# Fitting a minibinder to a cytosine-specific methyltransferase

A surface that mixes charged side chains, exposed backbone and nonpolar rings poses a chemical problem: a binder must cover the rings while compensating any polar groups it takes away from water. Our site, on a cytosine-specific methyltransferase, has this character, and the binder is a helical protein of 66 residues. The structures here are computed, so read every effect on binding as a prediction rather than a measurement.

Target sequence: MPNLFWRMLAKLLARPAIAAWLITRAKRTPYLHIRSADGQEVYMGRWWLFNAYDRETHLGRIRWCPWSIRVHHIMRPDADRDLHDHPWDARTVILRGWYTEQRLLGHDDPVLSGLDVPSAAQATEYIKRRPGSTAQLNHGEYHRIDEVSPGGVYTLFITSRWKGDWGFLVNGVKVAWREYTGEKS

Starting binder: MSYYERQLQKFRDRGKTAEDYFEHAMQDYLADNPGDPEAQRRYDRLKEAAATDPDEMVRLLNEYFN

Folding the sequences together gives this model.
Amino acid sequence: MPNLFWRMLAKLLARPAIAAWLITRAKRTPYLHIRSADGQEVYMGRWWLFNAYDRETHLGRIRWCPWSIRVHHIMRPDADRDLHDHPWDARTVILRGWYTEQRLLGHDDPVLSGLDVPSAAQATEYIKRRPGSTAQLNHGEYHRIDEVSPGGVYTLFITSRWKGDWGFLVNGVKVAWREYTGEKS
Amino acid sequence: MSYYERQLQKFRDRGKTAEDYFEHAMQDYLADNPGDPEAQRRYDRLKEAAATDPDEMVRLLNEYFN
């Protein structure tokens, strides 16, 4: 049910007219865009479609609904950074453009990454995501975006409630994002 | 080195050409922009540049998509 439902829905949402409508509607409600290190370019555009959540409390405007929906415009890959996870469970749908992502195989429990395992050859796979593709990207699942199509990629991004802090997988060990980037809270 | 220069270099390191990169990168572009004459013009210019002048292809990619 869930996978078949999402695959059929994702194909519908990615039809050019519907995708364009979603993107145009989302652009009415900009959310904190992610910028390049020099601040001059937008690295990822983000817009709300449903149940915007507060950055401080992580609670949506509709408090009884656990889901929020954004449109993202990913204009650059994650560069040479290590694989990362996210603070919530997510569902992606590619609306326009494409990207290649690198995913960690066998990433059931990143907390176990504290085990001393020689992981120089941790298995990853590269997956191309095209309009009509959908995938889960849950808390504790590690990936990065390796390449984006010219002009970037538009995605629908559906998130659950906050589940915990996110970070980067460095030599088999999860490093919290603040420690990895050198940022203080 | 710009993003498109790095991507072209990755293809060249694997023995592939600028035309190979163009076909890879632009595979969905026209389908994503149906009936758009400007999209068609950009596509045609990039295709010609990929075949004849890879530096011009990179310049155009930066100009069009920066």

At the start, binder residues Tyr4 (helix 1), Ala25 and Met26 (helix 2), and Leu61 and Phe65 (helix 4) gather around target Pro150. The binder loop after helix 2 runs past target Arg96, Trp98 and Arg130. Each round alters the parent, meaning the best design so far.

## Round 1: aspartate 28 to threonine, leucine 61 to phenylalanine

The predicted effect of this pair is strongly unfavorable for binding. In the parent, loop residue Asp28 rests against target Trp98 and forms a salt bridge with target Arg130, while Leu61 touches target Pro150. Threonine removes a charge and phenylalanine adds bulk, but the variant cannot be placed reliably on the target, so the cause stays open. The parent stays.

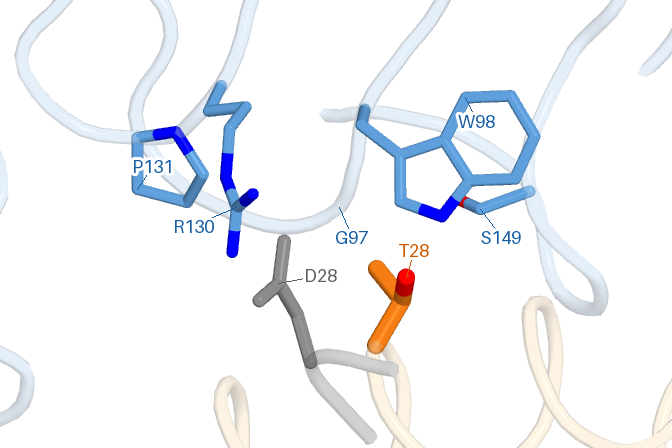
Aspartate 28 to threonine, overlaid on the parent's pose, with the old side chain gray, the new one orange and target residues including Trp98 and Arg130 blue. Here and below, any dashes link polar atoms that lie close in one sampled model; the text goes by what most predictions agree on, which may be fewer bonds.

## Round 2: tyrosine 3 to tryptophan, leucine 61 to asparagine

Compared with the parent, this variant is predicted to have much lower affinity. Binder Tyr3, in helix 1, lies against target Arg76, Pro77 and Val148 and hydrogen bonds to the Val148 backbone. Tryptophan keeps only Arg76 and Pro77, while polar Asn61 scarcely reaches target Pro150. Either loss could matter, and neither change is kept.

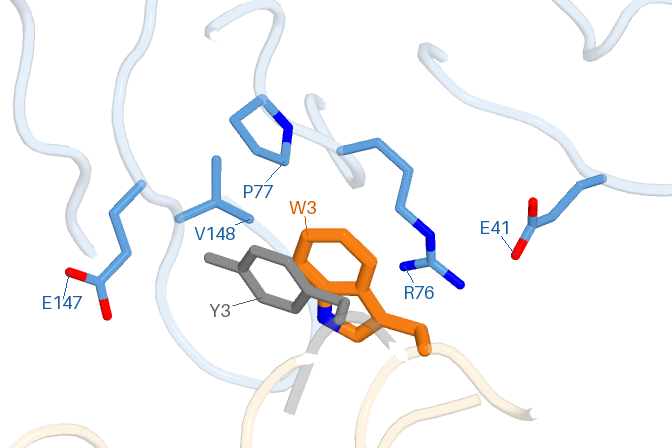
Tyrosine 3 to tryptophan, beside target Arg76, Pro77 and Val148.

## Round 3: asparagine 33 to tyrosine

This change in the binder's loop strengthens modelled binding. Asn33 hydrogen bonds to target Arg96, whereas Tyr33 lies against it. An aromatic ring offers arginine a broad surface, which plausibly suits it better than a small amide does.

Elsewhere, binder Tyr4 gains a hydrogen bond to the backbone of target Gly151, and binder Asp28 meets target Pro131, so some benefit may be indirect. The Tyr33 design becomes the parent.

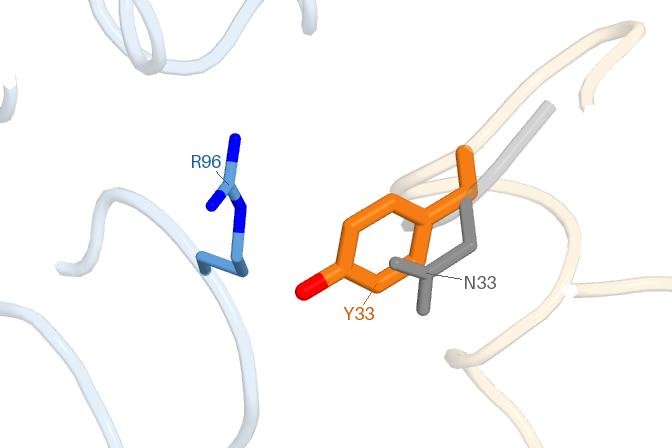
Asparagine 33 to tyrosine, beside target Arg96.

## Round 4: histidine 24 to tyrosine

The computed effect is unfavorable for binding. Binder His24, in helix 2, contacts target Trp98 and Glu147 and hydrogen bonds to the latter. Tyrosine does the same and also reaches target Lys128, but binder Asp28 loses touch with Trp98. The larger ring may disturb the neighboring fit, a cost that an added contact need not repay. His24 stays.

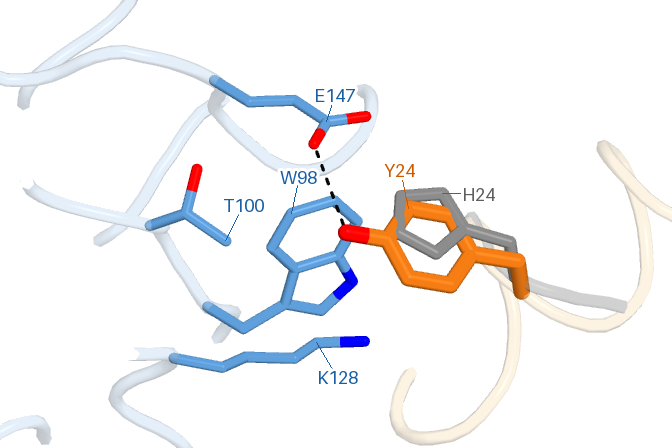
Histidine 24 to tyrosine, among target Trp98, Lys128 and Glu147.

## Round 5: tyrosine 3 to phenylalanine, aspartate 32 to leucine

Relative to the parent, these changes are predicted to reduce affinity sharply. Phe3 has no hydroxyl and loses both the hydrogen bond and the packing with target Val148. In the binder's loop, Asp32 touches target Arg96 and hydrogen bonds to the backbone of target Gly97; nonpolar leucine meets target Pro131 instead.

Binder Tyr33 and Pro34 also lose their respective target partners, Arg96 and Pro16, suggesting that the loop shifts. Both changes are dropped, their separate costs unknown.

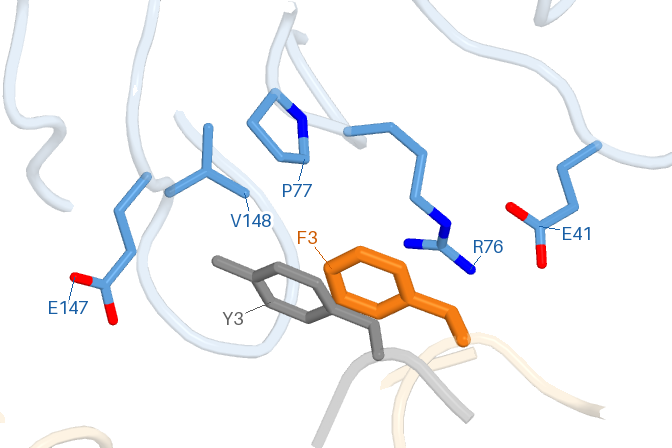
Tyrosine 3 to phenylalanine, near target Arg76, Pro77 and Val148.

## Round 6: aspartate 28 to glutamate

Lengthening this binder side chain leaves predicted binding about as it is. Glu28 retains the salt bridge to target Arg130 and the contacts with target Trp98 and Pro131, and now lies along the arginine too. The extra methylene seems to fit without clear benefit, and the parent keeps aspartate.

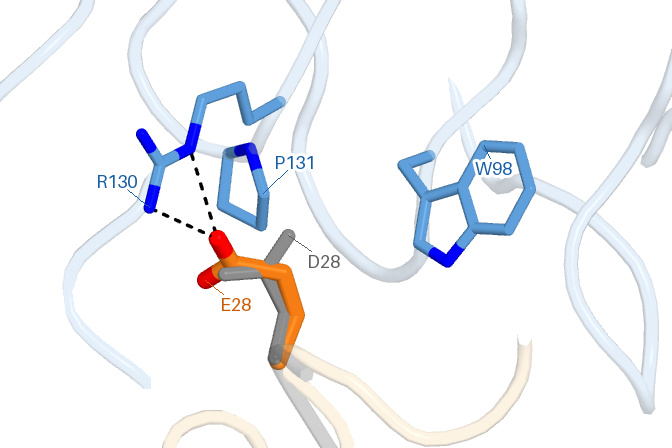
Aspartate 28 to glutamate, with target Trp98, Arg130 and Pro131.

## Round 7: tyrosine 21 to asparagine, aspartate 32 to alanine

The expected effect on binding is very unfavorable. Binder Tyr21, in helix 2, only grazes target Glu147 and Pro150, while alanine at 32 removes the carboxylate beside target Arg96 and Gly97. It is tempting to blame the alanine, but a large residue like Tyr21 could support the binder's own fold. No dependable bound structure emerges to settle this, and the parent stands.

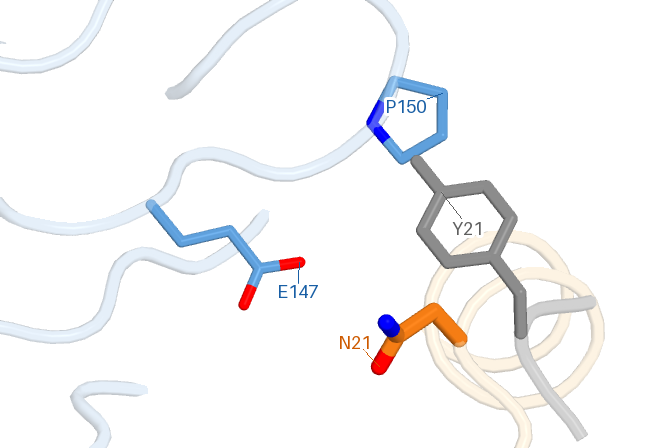
Tyrosine 21 to asparagine, overlaid on the parent's pose near target Glu147 and Pro150.

## Round 8: aspartate 28 to asparagine

Compared with the parent, the neutral amide is predicted to roughly preserve affinity. Asn28 gives up the salt bridge and the contact with target Trp98, and merely brushes target Arg130 and Pro131. The charge pair therefore seems to contribute little, perhaps because pairing surface charges hardly repays the cost of displacing their water. The parent is unchanged.

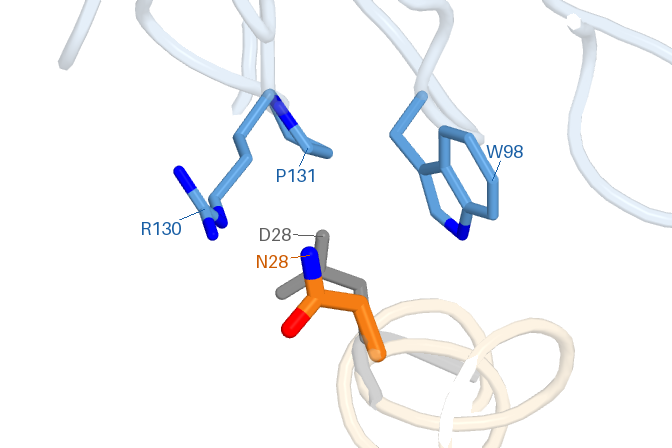
Aspartate 28 to asparagine, with target Trp98, Arg130 and Pro131.

## Round 9: alanine 25 to glutamine

This change in helix 2 greatly weakens modelled binding. Binder Ala25 sits against target Pro150, and its backbone hydrogen bonds to target Trp98. Glutamine keeps the proline contact but loses that bond. Farther away, binder Tyr3 lets go of target Val148, and binder Asp28 of target Pro131. A likely reading is that a larger side chain cannot fit here without unseating other parts of the interface. Alanine stays.

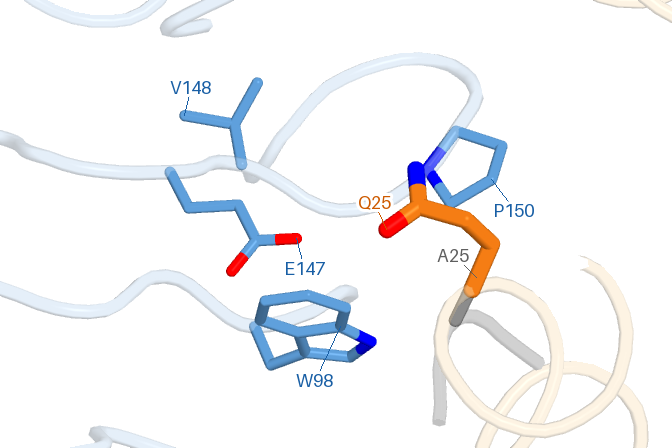
Alanine 25 to glutamine, among target Trp98, Val148 and Pro150.

## Round 10: histidine 24 to alanine, valine 58 to leucine

The predicted effect is highly unfavorable for binding. Ala24 loses the histidine's interactions with target Trp98 and Glu147, and instead bonds through its backbone to target Lys128. Binder Asp28 also parts from Trp98. Position 58, in helix 4, has no consistent target contact with either side chain. The missing ring is the more visible explanation, although leucine could disturb the binder internally. Neither change is kept.

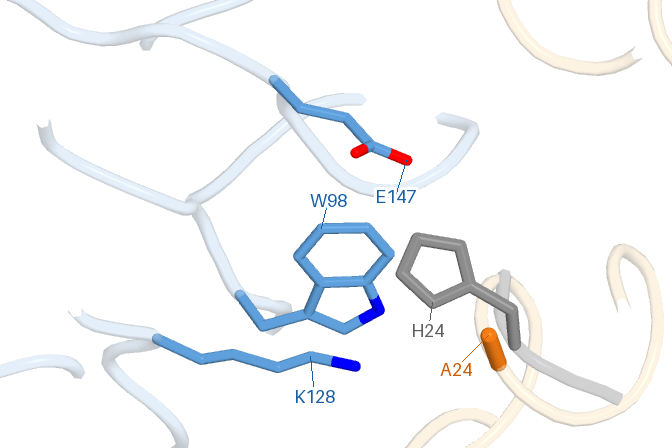
Histidine 24 to alanine, near target Trp98, Lys128 and Glu147.

## Round 11: lysine 10 to arginine, aspartate 28 to glycine

Against the parent, this pair is predicted to enhance affinity. Binder Lys10, in helix 1, has no lasting target partner, but Arg10 forms a salt bridge with target Asp146. Arginine's flat guanidinium group is well shaped to meet a carboxylate.

Gly28 gives up the aspartate's contacts, which round 8 suggests are dispensable. The new bridge may explain the gain, but glycine could also ease the loop's geometry, and neither change is tested alone. Both join Tyr33 in the new parent.

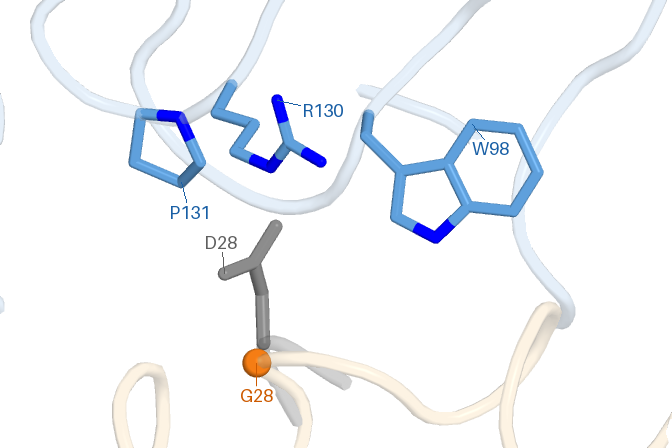
Aspartate 28 to glycine, with target Trp98, Arg130 and Pro131.

## Round 12: tyrosine 3 to histidine, alanine 25 to leucine

Together these binder changes severely weaken predicted binding. The shorter His3 keeps target Pro77 but loses target Arg76 and Val148. Leu25 looks comfortable locally, keeping alanine's interactions and adding packing against target Trp98, and binder Gln7 now meets target Glu147.

However, binder Tyr4 and Leu61 both leave target Pro150, and Tyr4 loses its bond to target Gly151. Crowding at 25 would fit this pattern, though His3 may share responsibility. The parent stays.

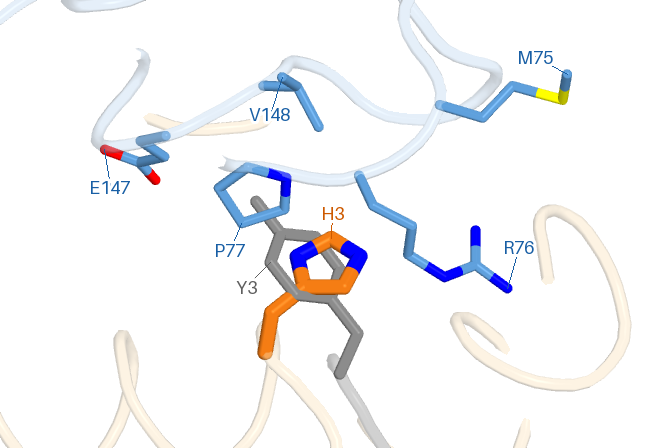
Tyrosine 3 to histidine, beside target Arg76, Pro77 and Val148.

## Round 13: aspartate 32 to glutamine, proline 34 to tyrosine

The modelled effect is unfavorable for binding. Gln32 preserves the interactions with target Arg96 and Gly97 and adds target Pro131, while Tyr34 loses proline's contact with target Pro16. That loss, a more flexible loop or the missing charge at 32 could each contribute. Both changes are set aside.

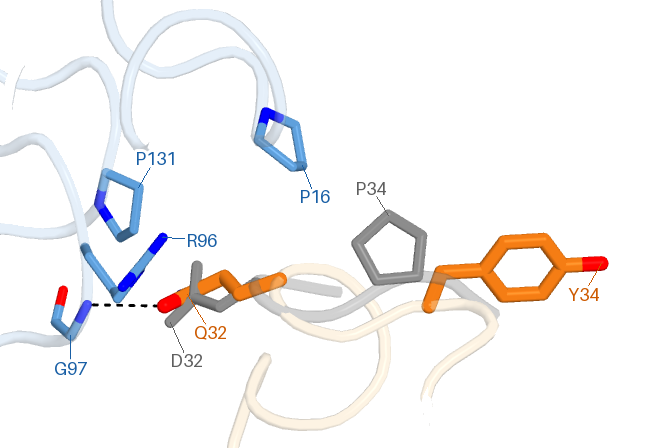
Aspartate 32 to glutamine and proline 34 to tyrosine, with target Pro16, Arg96, Gly97 and Pro131.

## Round 14: alanine 25 to arginine

Compared with the parent, this change is expected to reduce affinity greatly. The variant has no trustworthy placement, so there are no new contacts to read. A long, charged side chain probably fits poorly where alanine nestles by target Trp98 and Pro150, in keeping with the glutamine result. Ala25 is retained.

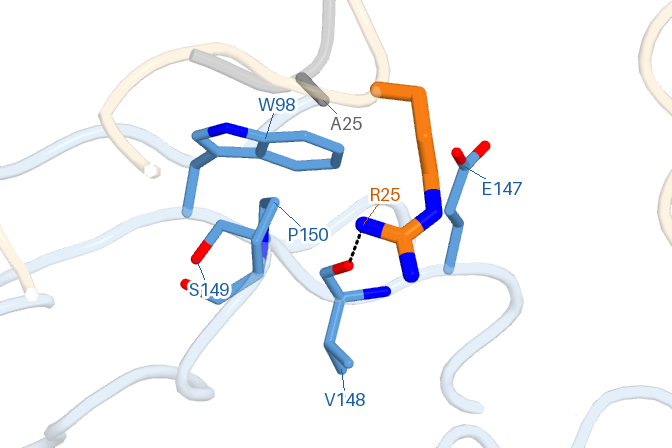
Alanine 25 to arginine, overlaid on the parent's pose near target Trp98, Glu147 and Pro150.

## Round 15: tyrosine 4 to glutamine, alanine 25 to histidine

The computed effect is strongly unfavorable for binding. Gln4 replaces the aromatic side chain beside target Pro150 and Gly151, and His25 puts a ring where a methyl group sits in the parent. Both could spoil the fit around Pro150, but the bound arrangement is too uncertain to confirm this. Neither is carried forward.

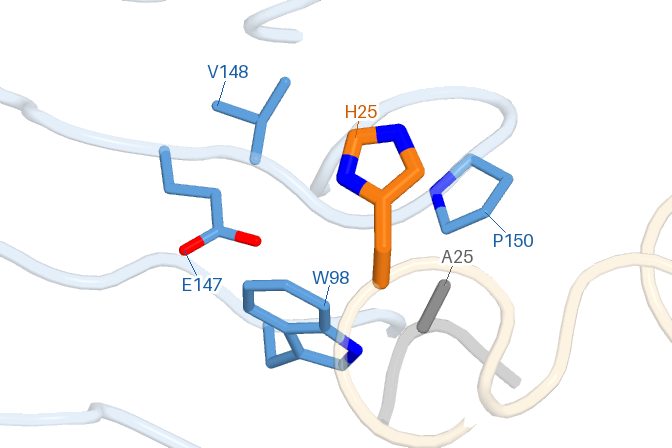
Alanine 25 to histidine, overlaid on the parent's pose near target Trp98, Val148 and Pro150.

## Round 16: tyrosine 4 to arginine, glutamine 27 to histidine

These changes to the binder weaken predicted binding by a wide margin. Arg4 hydrogen bonds to the backbone of target Pro150, but loses tyrosine's packing there and its bond to target Gly151. In the binder's loop, Gln27 hydrogen bonds to target Lys128 and Arg130, whereas histidine only skims target Trp98 and Arg130.

Binder Tyr3 also loses its packing with target Val148, and binder Arg10 its bridge to target Asp146, suggesting that helix 1 sits differently. The two changes cannot be judged separately, and the parent stays.

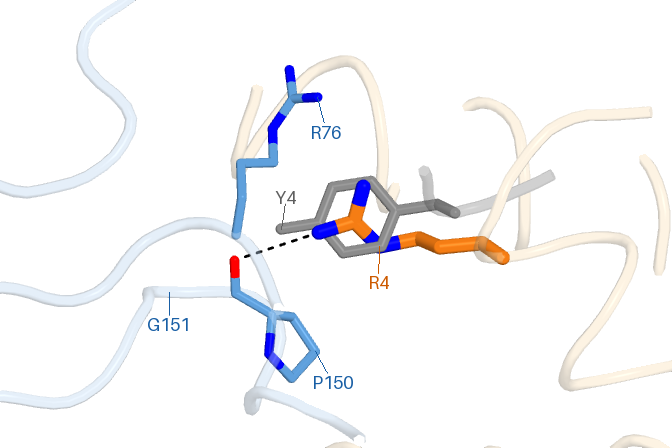
Tyrosine 4 to arginine, beside target Arg76, Pro150 and Gly151.

## The resulting design

Best design: MSYYERQLQRFRDRGKTAEDYFEHAMQGYLADYPGDPEAQRRYDRLKEAAATDPDEMVRLLNEYFN

This binder carries asparagine 33 to tyrosine, lysine 10 to arginine and aspartate 28 to glycine, and its predicted binding is far better than that of the start. Its interface is modelled with confidence and also includes a hydrogen bond from binder Asn66 to target Arg76.

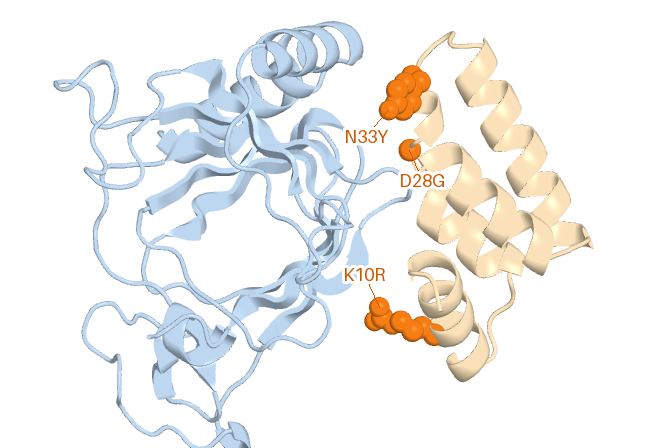
The whole complex, with the target pale blue, the binder pale orange and side chains that differ from the start as orange spheres.

## What this target wants from a binder

The predictions favor a close fit around target Pro150, supplied by binder Tyr4, Ala25, Met26, Leu61 and Phe65. The clearest preference is for a small residue at binder position 25, where glutamine and arginine each do badly alone, and leucine and histidine do badly in pairs. Next door, histidine at 24 suits target Trp98 and Glu147 better than the larger tyrosine.

They also favor residues that hydrogen bond to the target's backbone: binder Tyr3 to Val148, Tyr4 to Gly151 and Asp32 to Gly97. Keeping these, along with binder Gln27, Pro34 and Leu61, looks prudent, although the evidence comes from paired changes.

Around that center, the models prefer tyrosine at binder position 33 against target Arg96, and arginine at 10 facing target Asp146 when combined with glycine at 28. Position 28 does not appear to need a negative charge. Above all, the predictions argue against crowding positions 24 and 25, or trading away hydrogen bonds to the target's backbone for a new local contact.